A leucine at the end of a helix, just before a tryptophan begins a loop, marked one edge of a binding site on the MgtE N-terminal domain-containing protein of Brachyspira. The rest of the site was largely helical, with hydrophobic side chains bordered by acidic ones. The binder was a nanobody of 117 residues, numbered here sequentially rather than by an antibody scheme.

Target sequence: MLKELLLPEIEDLIEQNQWEDISEILSLWQEAETADLITSIKKNEDKINIFKTLPKEYSIKVFPELVSIDQEHIIESMTDDEKKRIT

Starting nanobody: EVQLVESGGGLVQPGGSLRLSCAASGGNFSRSMMGWFRQAPGKEREFVAAIVIRLGITAYADSVKGRFTISADNSKNTAYLQMNSLKPEDTAVYYCAKFKGGGGLDWGQGTLVTVSS

Here is the predicted structure of the unmutated complex.
């Protein structure tokens, strides 16, 4: 529901590089809805930027809801310390 | 604790207008996402409109686009729903909601809107 309603606005924020605004919006959503939004983003770079800007405790709950390919791309972008927090 | 109080419901003729208010207390209003939902008799509660207050980003159900406008006034901690060109099918109890983390919603008690000639 929220993904379908707000995806155009989220895509506009991506174009403007407003990652903190996106994080503020998404952190109010159920974690599975945020994962669904990330699935819908076309560029892997944008998926990574969104995920990394999420609050840490929230992102730990979002990560297991992601599809496997998105998990792989996000993991590839992380330091060893970051990986330990989510795996 | 968040408390939400709706007002402005009533009886109006088709084609008429109403403005609903939702006074919010508790929490940080300017950093909130607020919404309006409605429930007609015998139907499920459905989304009407939402606003991300700080950013001014709005979303509307297709059934109300162009007729309803959601807004907020930070100085009064109040969200509004301006309803124009009302139709009998808009008859419902209207609920204010505040989105909280993890997909939860805080709800008001509702205000009845009746559109009838």
């Amino acid at each position: 529901m929220l993904k379908e309603l707000l995806l155009p606005e989220i895509e506009d924020l991506i174009e403007q590089n407003q990652w903190e605004d996106i994080s503020e919006i998404l952190s109010l959503w159920q974690e599975a809805e945020t994962a669904d939004l990330i699935t819908s983003i076309k560029k892997n770079e944008d998926k990574i930027n969104i995920f990394k800007t999420l609050p840490k405790e929230y992102s730990i709950k979002v990560f297991p809801e992601l599809v496997s390919i998105d998990q792989e791309h996000i993991i590839e972008s992380m330091t060893d310390d970051e990986k330990k927090r989510i795996t | 604790e968040v408390q939400l109080v709706e007002s402005g419901g009533g009886l109006v003729q088709p084609g008429g207008s109403l403005r609903l208010s939702c006074a919010a207390s508790g929490g940080n209003f300017s950093r909130s996402m607020m919404g309006w939902f409605r429930q007609a008799p015998g139907k499920e509660r459905e989304f009407v409109a939402a606003i991300v207050i700080r950013l001014g980003i709005t979303a509307y159900a297709d059934s109300v686009k162009g007729r309803f406008t959601i807004s907020a006034d930070n100085s009064k901690n109040t969200a509004y729903l301006q309803m124009n060109s009302l139709k009998p099918e808009d008859t419902a109890v209207y609920y204010c909601a505040k989105f909280k983390g993890g997909g939860g919603l805080d709800w008001g008690q509702g205000t009845l809107v009746t559109v009838s000639s």

All structures and effects on binding were computed, and none was measured.

In the starting complex, the nanobody's CDR2 lay across the target's helices. V52 and L55 rested on target I25, I57 on target E9, and A59 on target L5 and L6. Framework residue F47 covered target M1 and L5. Nanobody R54 formed salt bridges with target D21 and E24, and R31 in CDR1 also paired with E24. In CDR3, F99 met target L2, while G103 made a backbone hydrogen bond with the leucine at the helix end, target L28. Each nanobody mutant was compared with the parent sequence, meaning the best design up to that point.

The first mutant combined R54K, I57F and G102K, and was predicted to perform worse than the parent sequence. It could not be placed reliably on the target, so its contacts were unknown. Lysine may have bridged target D21 and E24 less well than arginine's broad guanidinium group, but the added bulk at 57 or 102 could equally have been responsible.

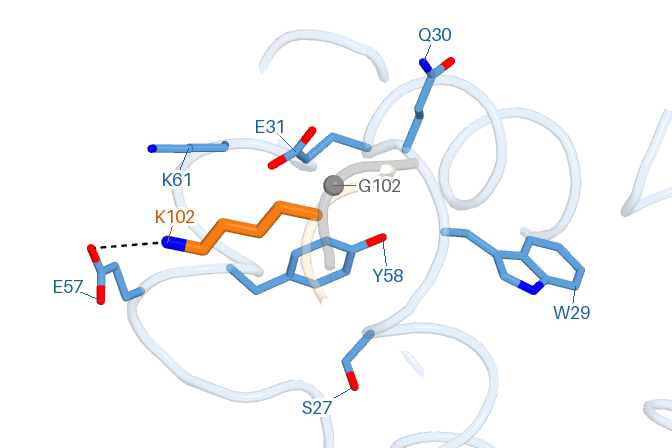
G102K near target S27, W29, Q30 and E31, with the old side chain in gray, the new one in orange and target residues in blue. These views use one predicted model apiece and draw its polar contacts as dashes; the text goes by what most predictions agree on, which may be fewer bonds.

The computed consequence of K100R was preserved binding. Lysine and arginine at this CDR3 position each only grazed target L28, and exchanging one long cation for another made little difference. The parent sequence was retained.

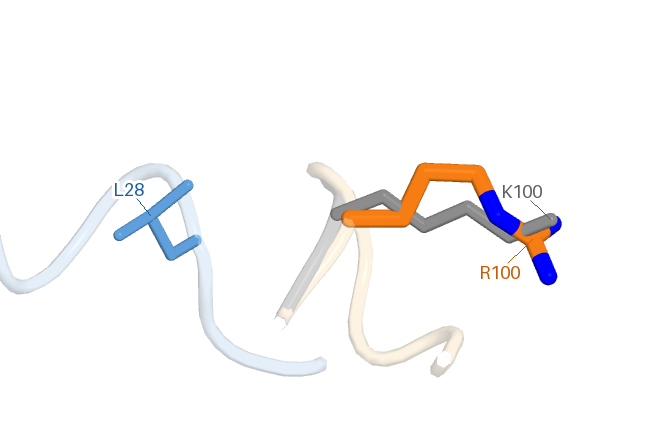
K100R beside target L28.

Pairing A50I with K100R made for a far better binder in the model. Alanine at this CDR2 position had made no consistent contact, whereas isoleucine reached target L6. R100 had no stable partner, and nanobody G102 gained a backbone hydrogen bond with target S27. Since K100R alone had been neutral, the gain probably came from isoleucine filling a hydrophobic gap. Both substitutions entered the parent sequence.

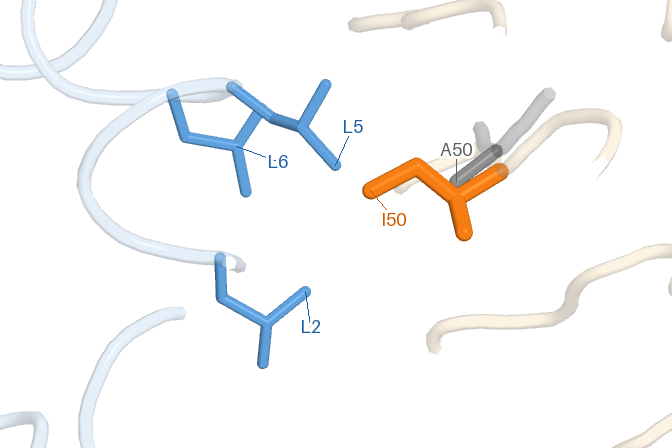
A50I with target L2, L5 and L6.

In the modelled complex, the mutant carrying I50A and G101Q bound far less favorably than the parent sequence. Q101 hydrogen-bonded to target S27, which glycine had only brushed, but position 50 lost target L6 and nanobody M33 lost target L28. The result was consistent with a need for isoleucine at 50, although the glutamine's effect was not isolated.

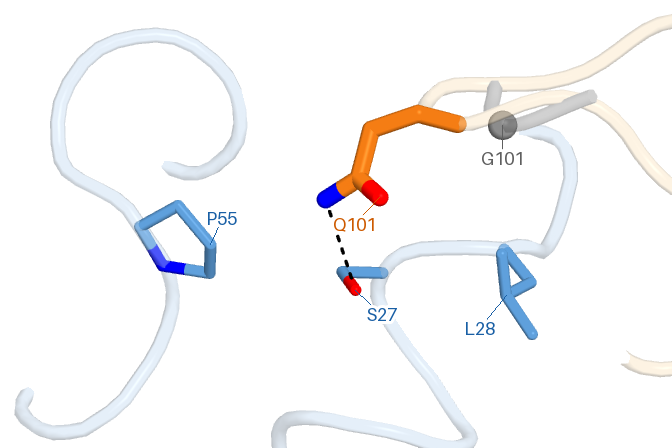
G101Q with target S27, L28 and P55.

After I57P, predicted binding was reduced. Proline still lay against target E9, and nanobody V52 even gained contact with target L6, so the contacts did not explain the decline. Proline lacks an amide hydrogen and restricts the backbone, and may have strained this part of CDR2.

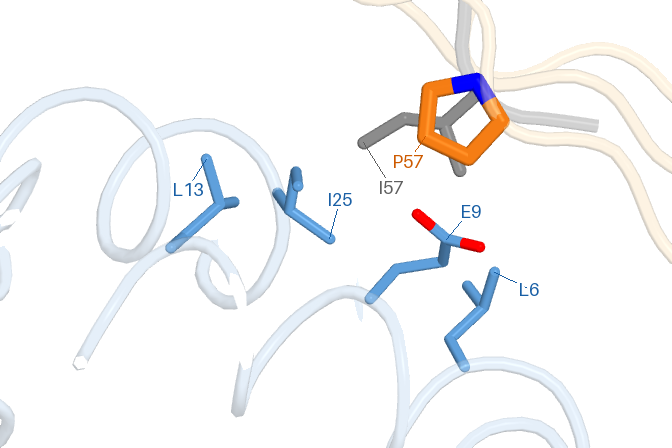
I57P among target L6, E9, L13 and I25.

With L55K, the computed affinity decreased relative to the parent sequence. Leucine had rested on both target D21 and I25. Lysine stayed against D21 and formed a salt bridge with it, but no longer covered I25. An exposed ion pair, competing with water, apparently did not repay the loss of hydrophobic contact.

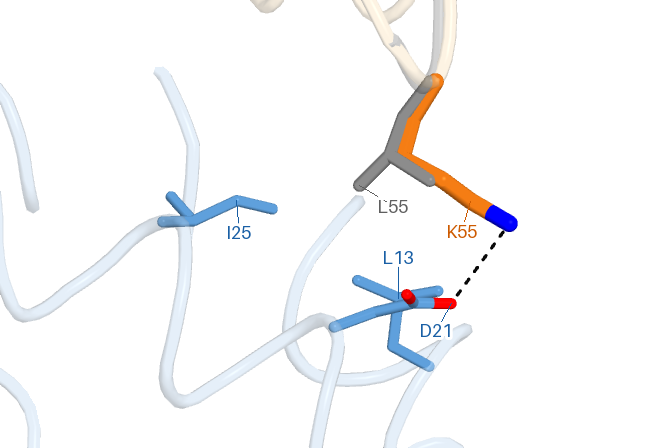
L55K with target L13, D21 and I25.

The mutant combining V52G, I57L and A59M was predicted to perform far worse than the parent sequence, and no dependable complex emerged. Glycine removed the side chain that had met target I25, leucine altered the branching beside target E9, and methionine demanded more room at target L5. Any of these could have disturbed the fit of CDR2.

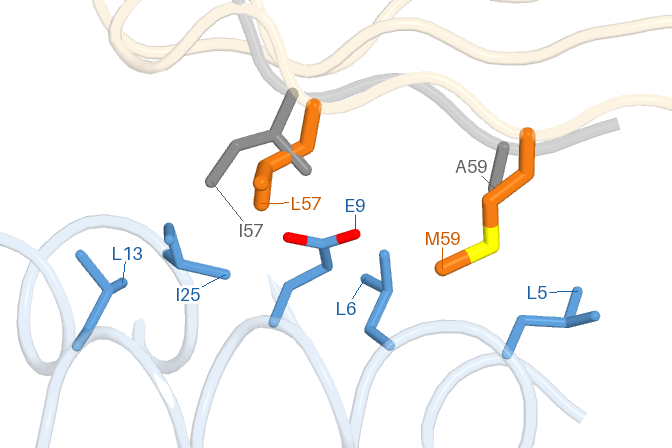
I57L and A59M with target L5, L6, E9, L13 and I25.

Together, R31P, I57V and G102D greatly weakened predicted binding, and left the nanobody's position uncertain. Proline could not reproduce the salt bridge to target E24, and valine offered less surface to target E9. Aspartate replaced a flexible glycine whose backbone had bonded to target S27. The separate costs could not be resolved.

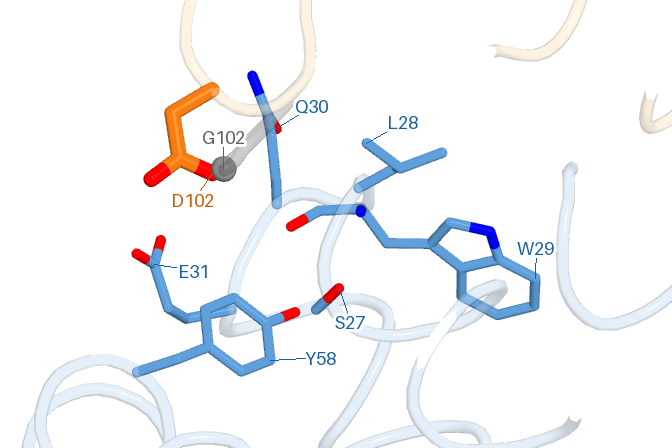
G102D near target S27, L28, W29, Q30 and E31.

I50R made for a far worse binder in the calculations, with no credible binding geometry. Isoleucine had lain against target L6, in a patch of leucines. Arginine would have brought a long, charged side chain into this nonpolar setting, suggesting that the position required hydrophobic character and a suitable shape as well as reach.

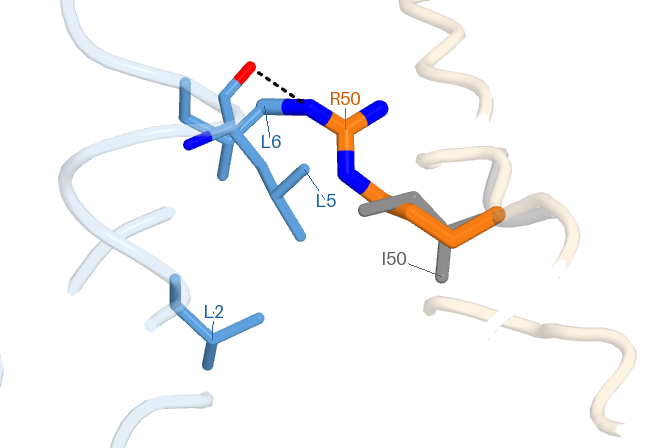
I50R with target L2, L5 and L6.

The mutant with A59I, G101Y and G103R was modelled as binding far less favorably than the parent sequence, and its placement was unresolved. All three substitutions enlarged small residues. Crowding was plausible both at 59, against target L5, and at 103, where the backbone had approached target L28 closely enough to hydrogen-bond.

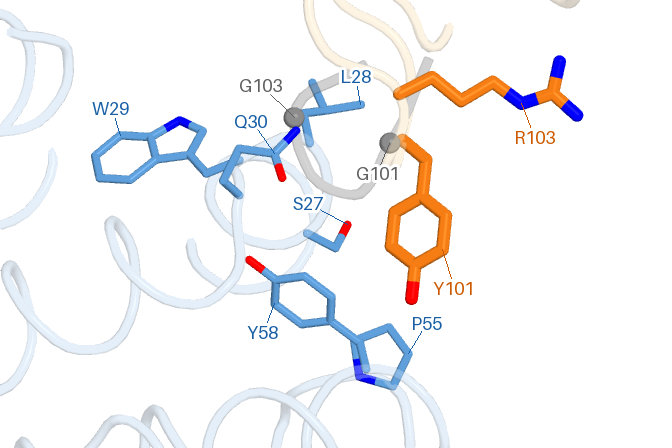
G101Y and G103R near target S27, L28, P55 and Y58.

Following G101E, predicted binding improved. Glycine had made only glancing contact with target S27 and L28, and glutamate extended this to target P55 and Y58. The longer side chain may have used free space at the rim, where its charge could remain solvated, though such light contacts gave only a partial explanation. G101E joined the parent sequence.

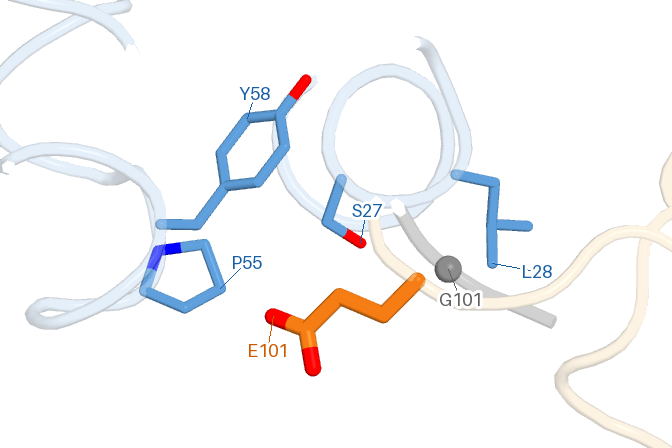
G101E with target S27, L28, P55 and Y58.

For the combination of N28T, V52A and G104D, computed affinity increased relative to the parent sequence. Nanobody positions 28 and 104 had no consistent target contact before or after, and A52 only skimmed target I25, which valine had covered. Elsewhere, nanobody F99 gained contact with target L28 while M33 lost target L2. The interface may have settled differently, but no single substitution could be credited. All three were carried forward.

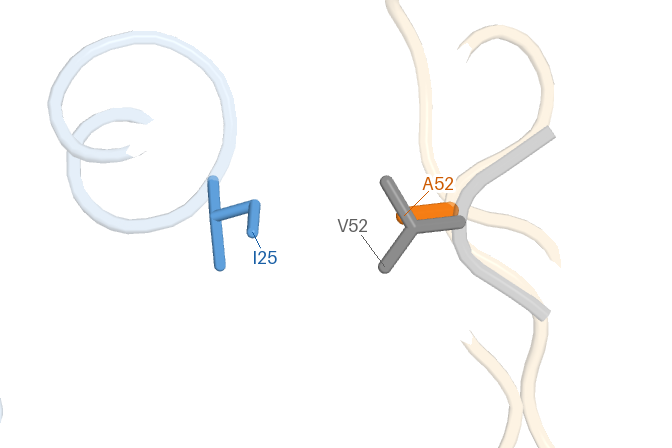
V52A beside target I25.

The S30A mutant was predicted to perform on par with the parent sequence. Serine and alanine at this CDR1 position both lay at the fringe of target E24, so the hydroxyl seemed dispensable. Nanobody M33 regained contact with target L2 without evident benefit, and the substitution was not kept.

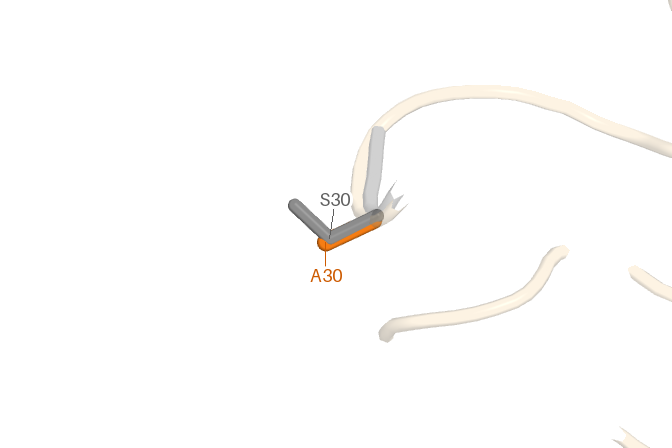
S30A, with no target residue close enough to be drawn.

The modelled consequence of A59M, R100I and G103Y was greatly weakened binding, without a trustworthy arrangement of the two proteins. R100 had been only marginally in contact with target S27 and L28. Suspicion therefore fell more on the enlargement of A59 against target L5 and of G103 against target L28, although neither was tested alone.

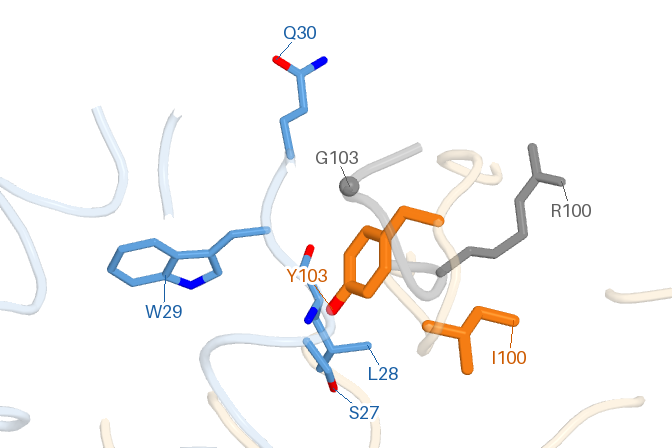
G103Y and R100I, laid onto the parent's pose, with target S27, L28, W29 and Q30.

R31K, T58K and E101F together made for an essentially unchanged binder in the prediction. R31 by now lay against target E24 without a salt bridge, and lysine did likewise. Nanobody position 58 remained uninvolved. E101 had come to rest on target Y58, and phenylalanine kept that contact while adding target S27, P55 and E57. The rim thus seemed to have room for a ring, but the broader contact brought no net gain, and the parent sequence stood.

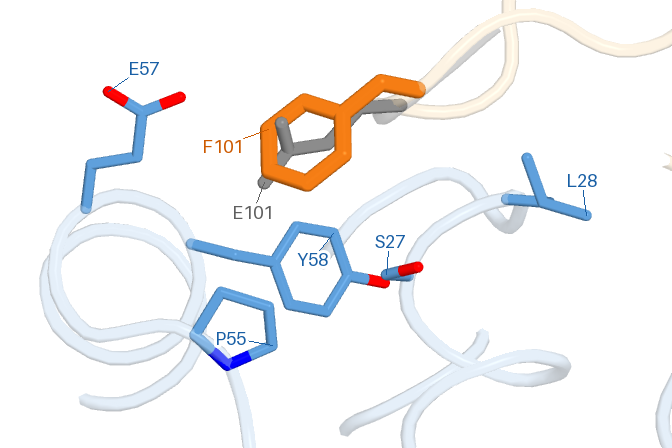
E101F with target S27, L28, P55, E57 and Y58.

In the computed complex, the mutant carrying I57T and E101D bound far less favorably than the parent sequence, and had no well-defined position. Threonine put a smaller, polar group where isoleucine had met target E9. Aspartate kept the charge at 101 but may have been too short to lie against target Y58. Either change could have accounted for the loss.

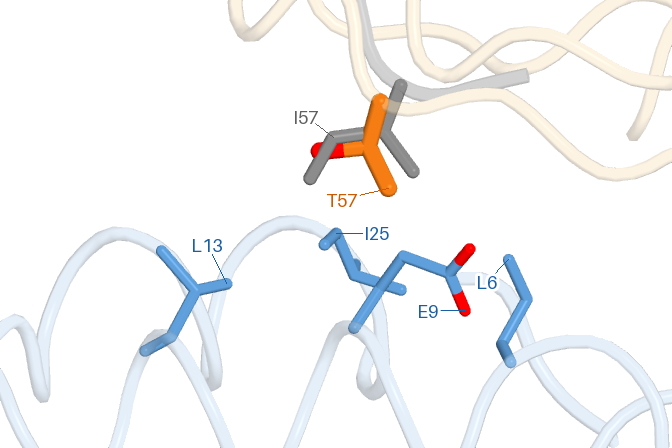
I57T among target L6, E9, L13 and I25.

After R31L, I50E and G103L, predicted binding was sharply reduced, and no reliable complex was obtained. The mutant removed a positive charge beside target E24, introduced a carboxylate facing target L6, and added a side chain where the backbone had bonded to target L28. I50E recalled the poor result of I50R, but its share could not be separated.

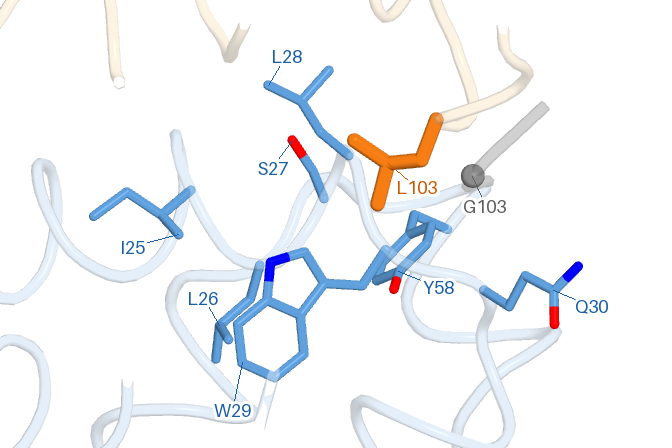
G103L, laid onto the parent's pose, near target I25, S27, L28 and W29.

The best design overall carried N28T, A50I, V52A, K100R, G101E and G104D. It was predicted to bind far better than the starting nanobody, and its interface was modelled with confidence.

Final nanobody: EVQLVESGGGLVQPGGSLRLSCAASGGTFSRSMMGWFRQAPGKEREFVAIIAIRLGITAYADSVKGRFTISADNSKNTAYLQMNSLKPEDTAVYYCAKFREGGDLDWGQGTLVTVSS

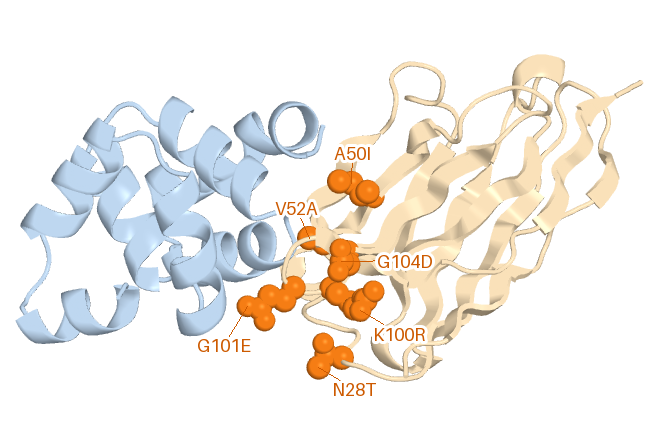
The final complex, with the target in pale blue, the nanobody in pale orange and the side chains that differ from the start as orange spheres.

For this target, the predictions favored hydrophobic coverage of the exposed leucines and their neighbors. The clearest case was isoleucine at nanobody position 50, facing target L6. Around it, F47 covered target M1 and L5, F99 met target L2 and L28, and M33 also met L28. Leucine at 55 served better than lysine over target I25, and every mutant that replaced I57, beside target E9, fared worse. Charge was accommodated at the edges, with R54 pairing with target D21 and E24, arginine or lysine at 31 beside E24, and glutamate at 101 reaching target Y58.

The predictions also favored keeping alanine at 59, against target L5, and glycines at 102 and 103, whose backbones bonded to target S27 and L28. Bulk at these positions appeared unwelcome, although that evidence came entirely from combined substitutions. The best-supported changes to avoid were a charged side chain at 50, proline at 57, and the trade of hydrophobic contact at 55 for a salt bridge.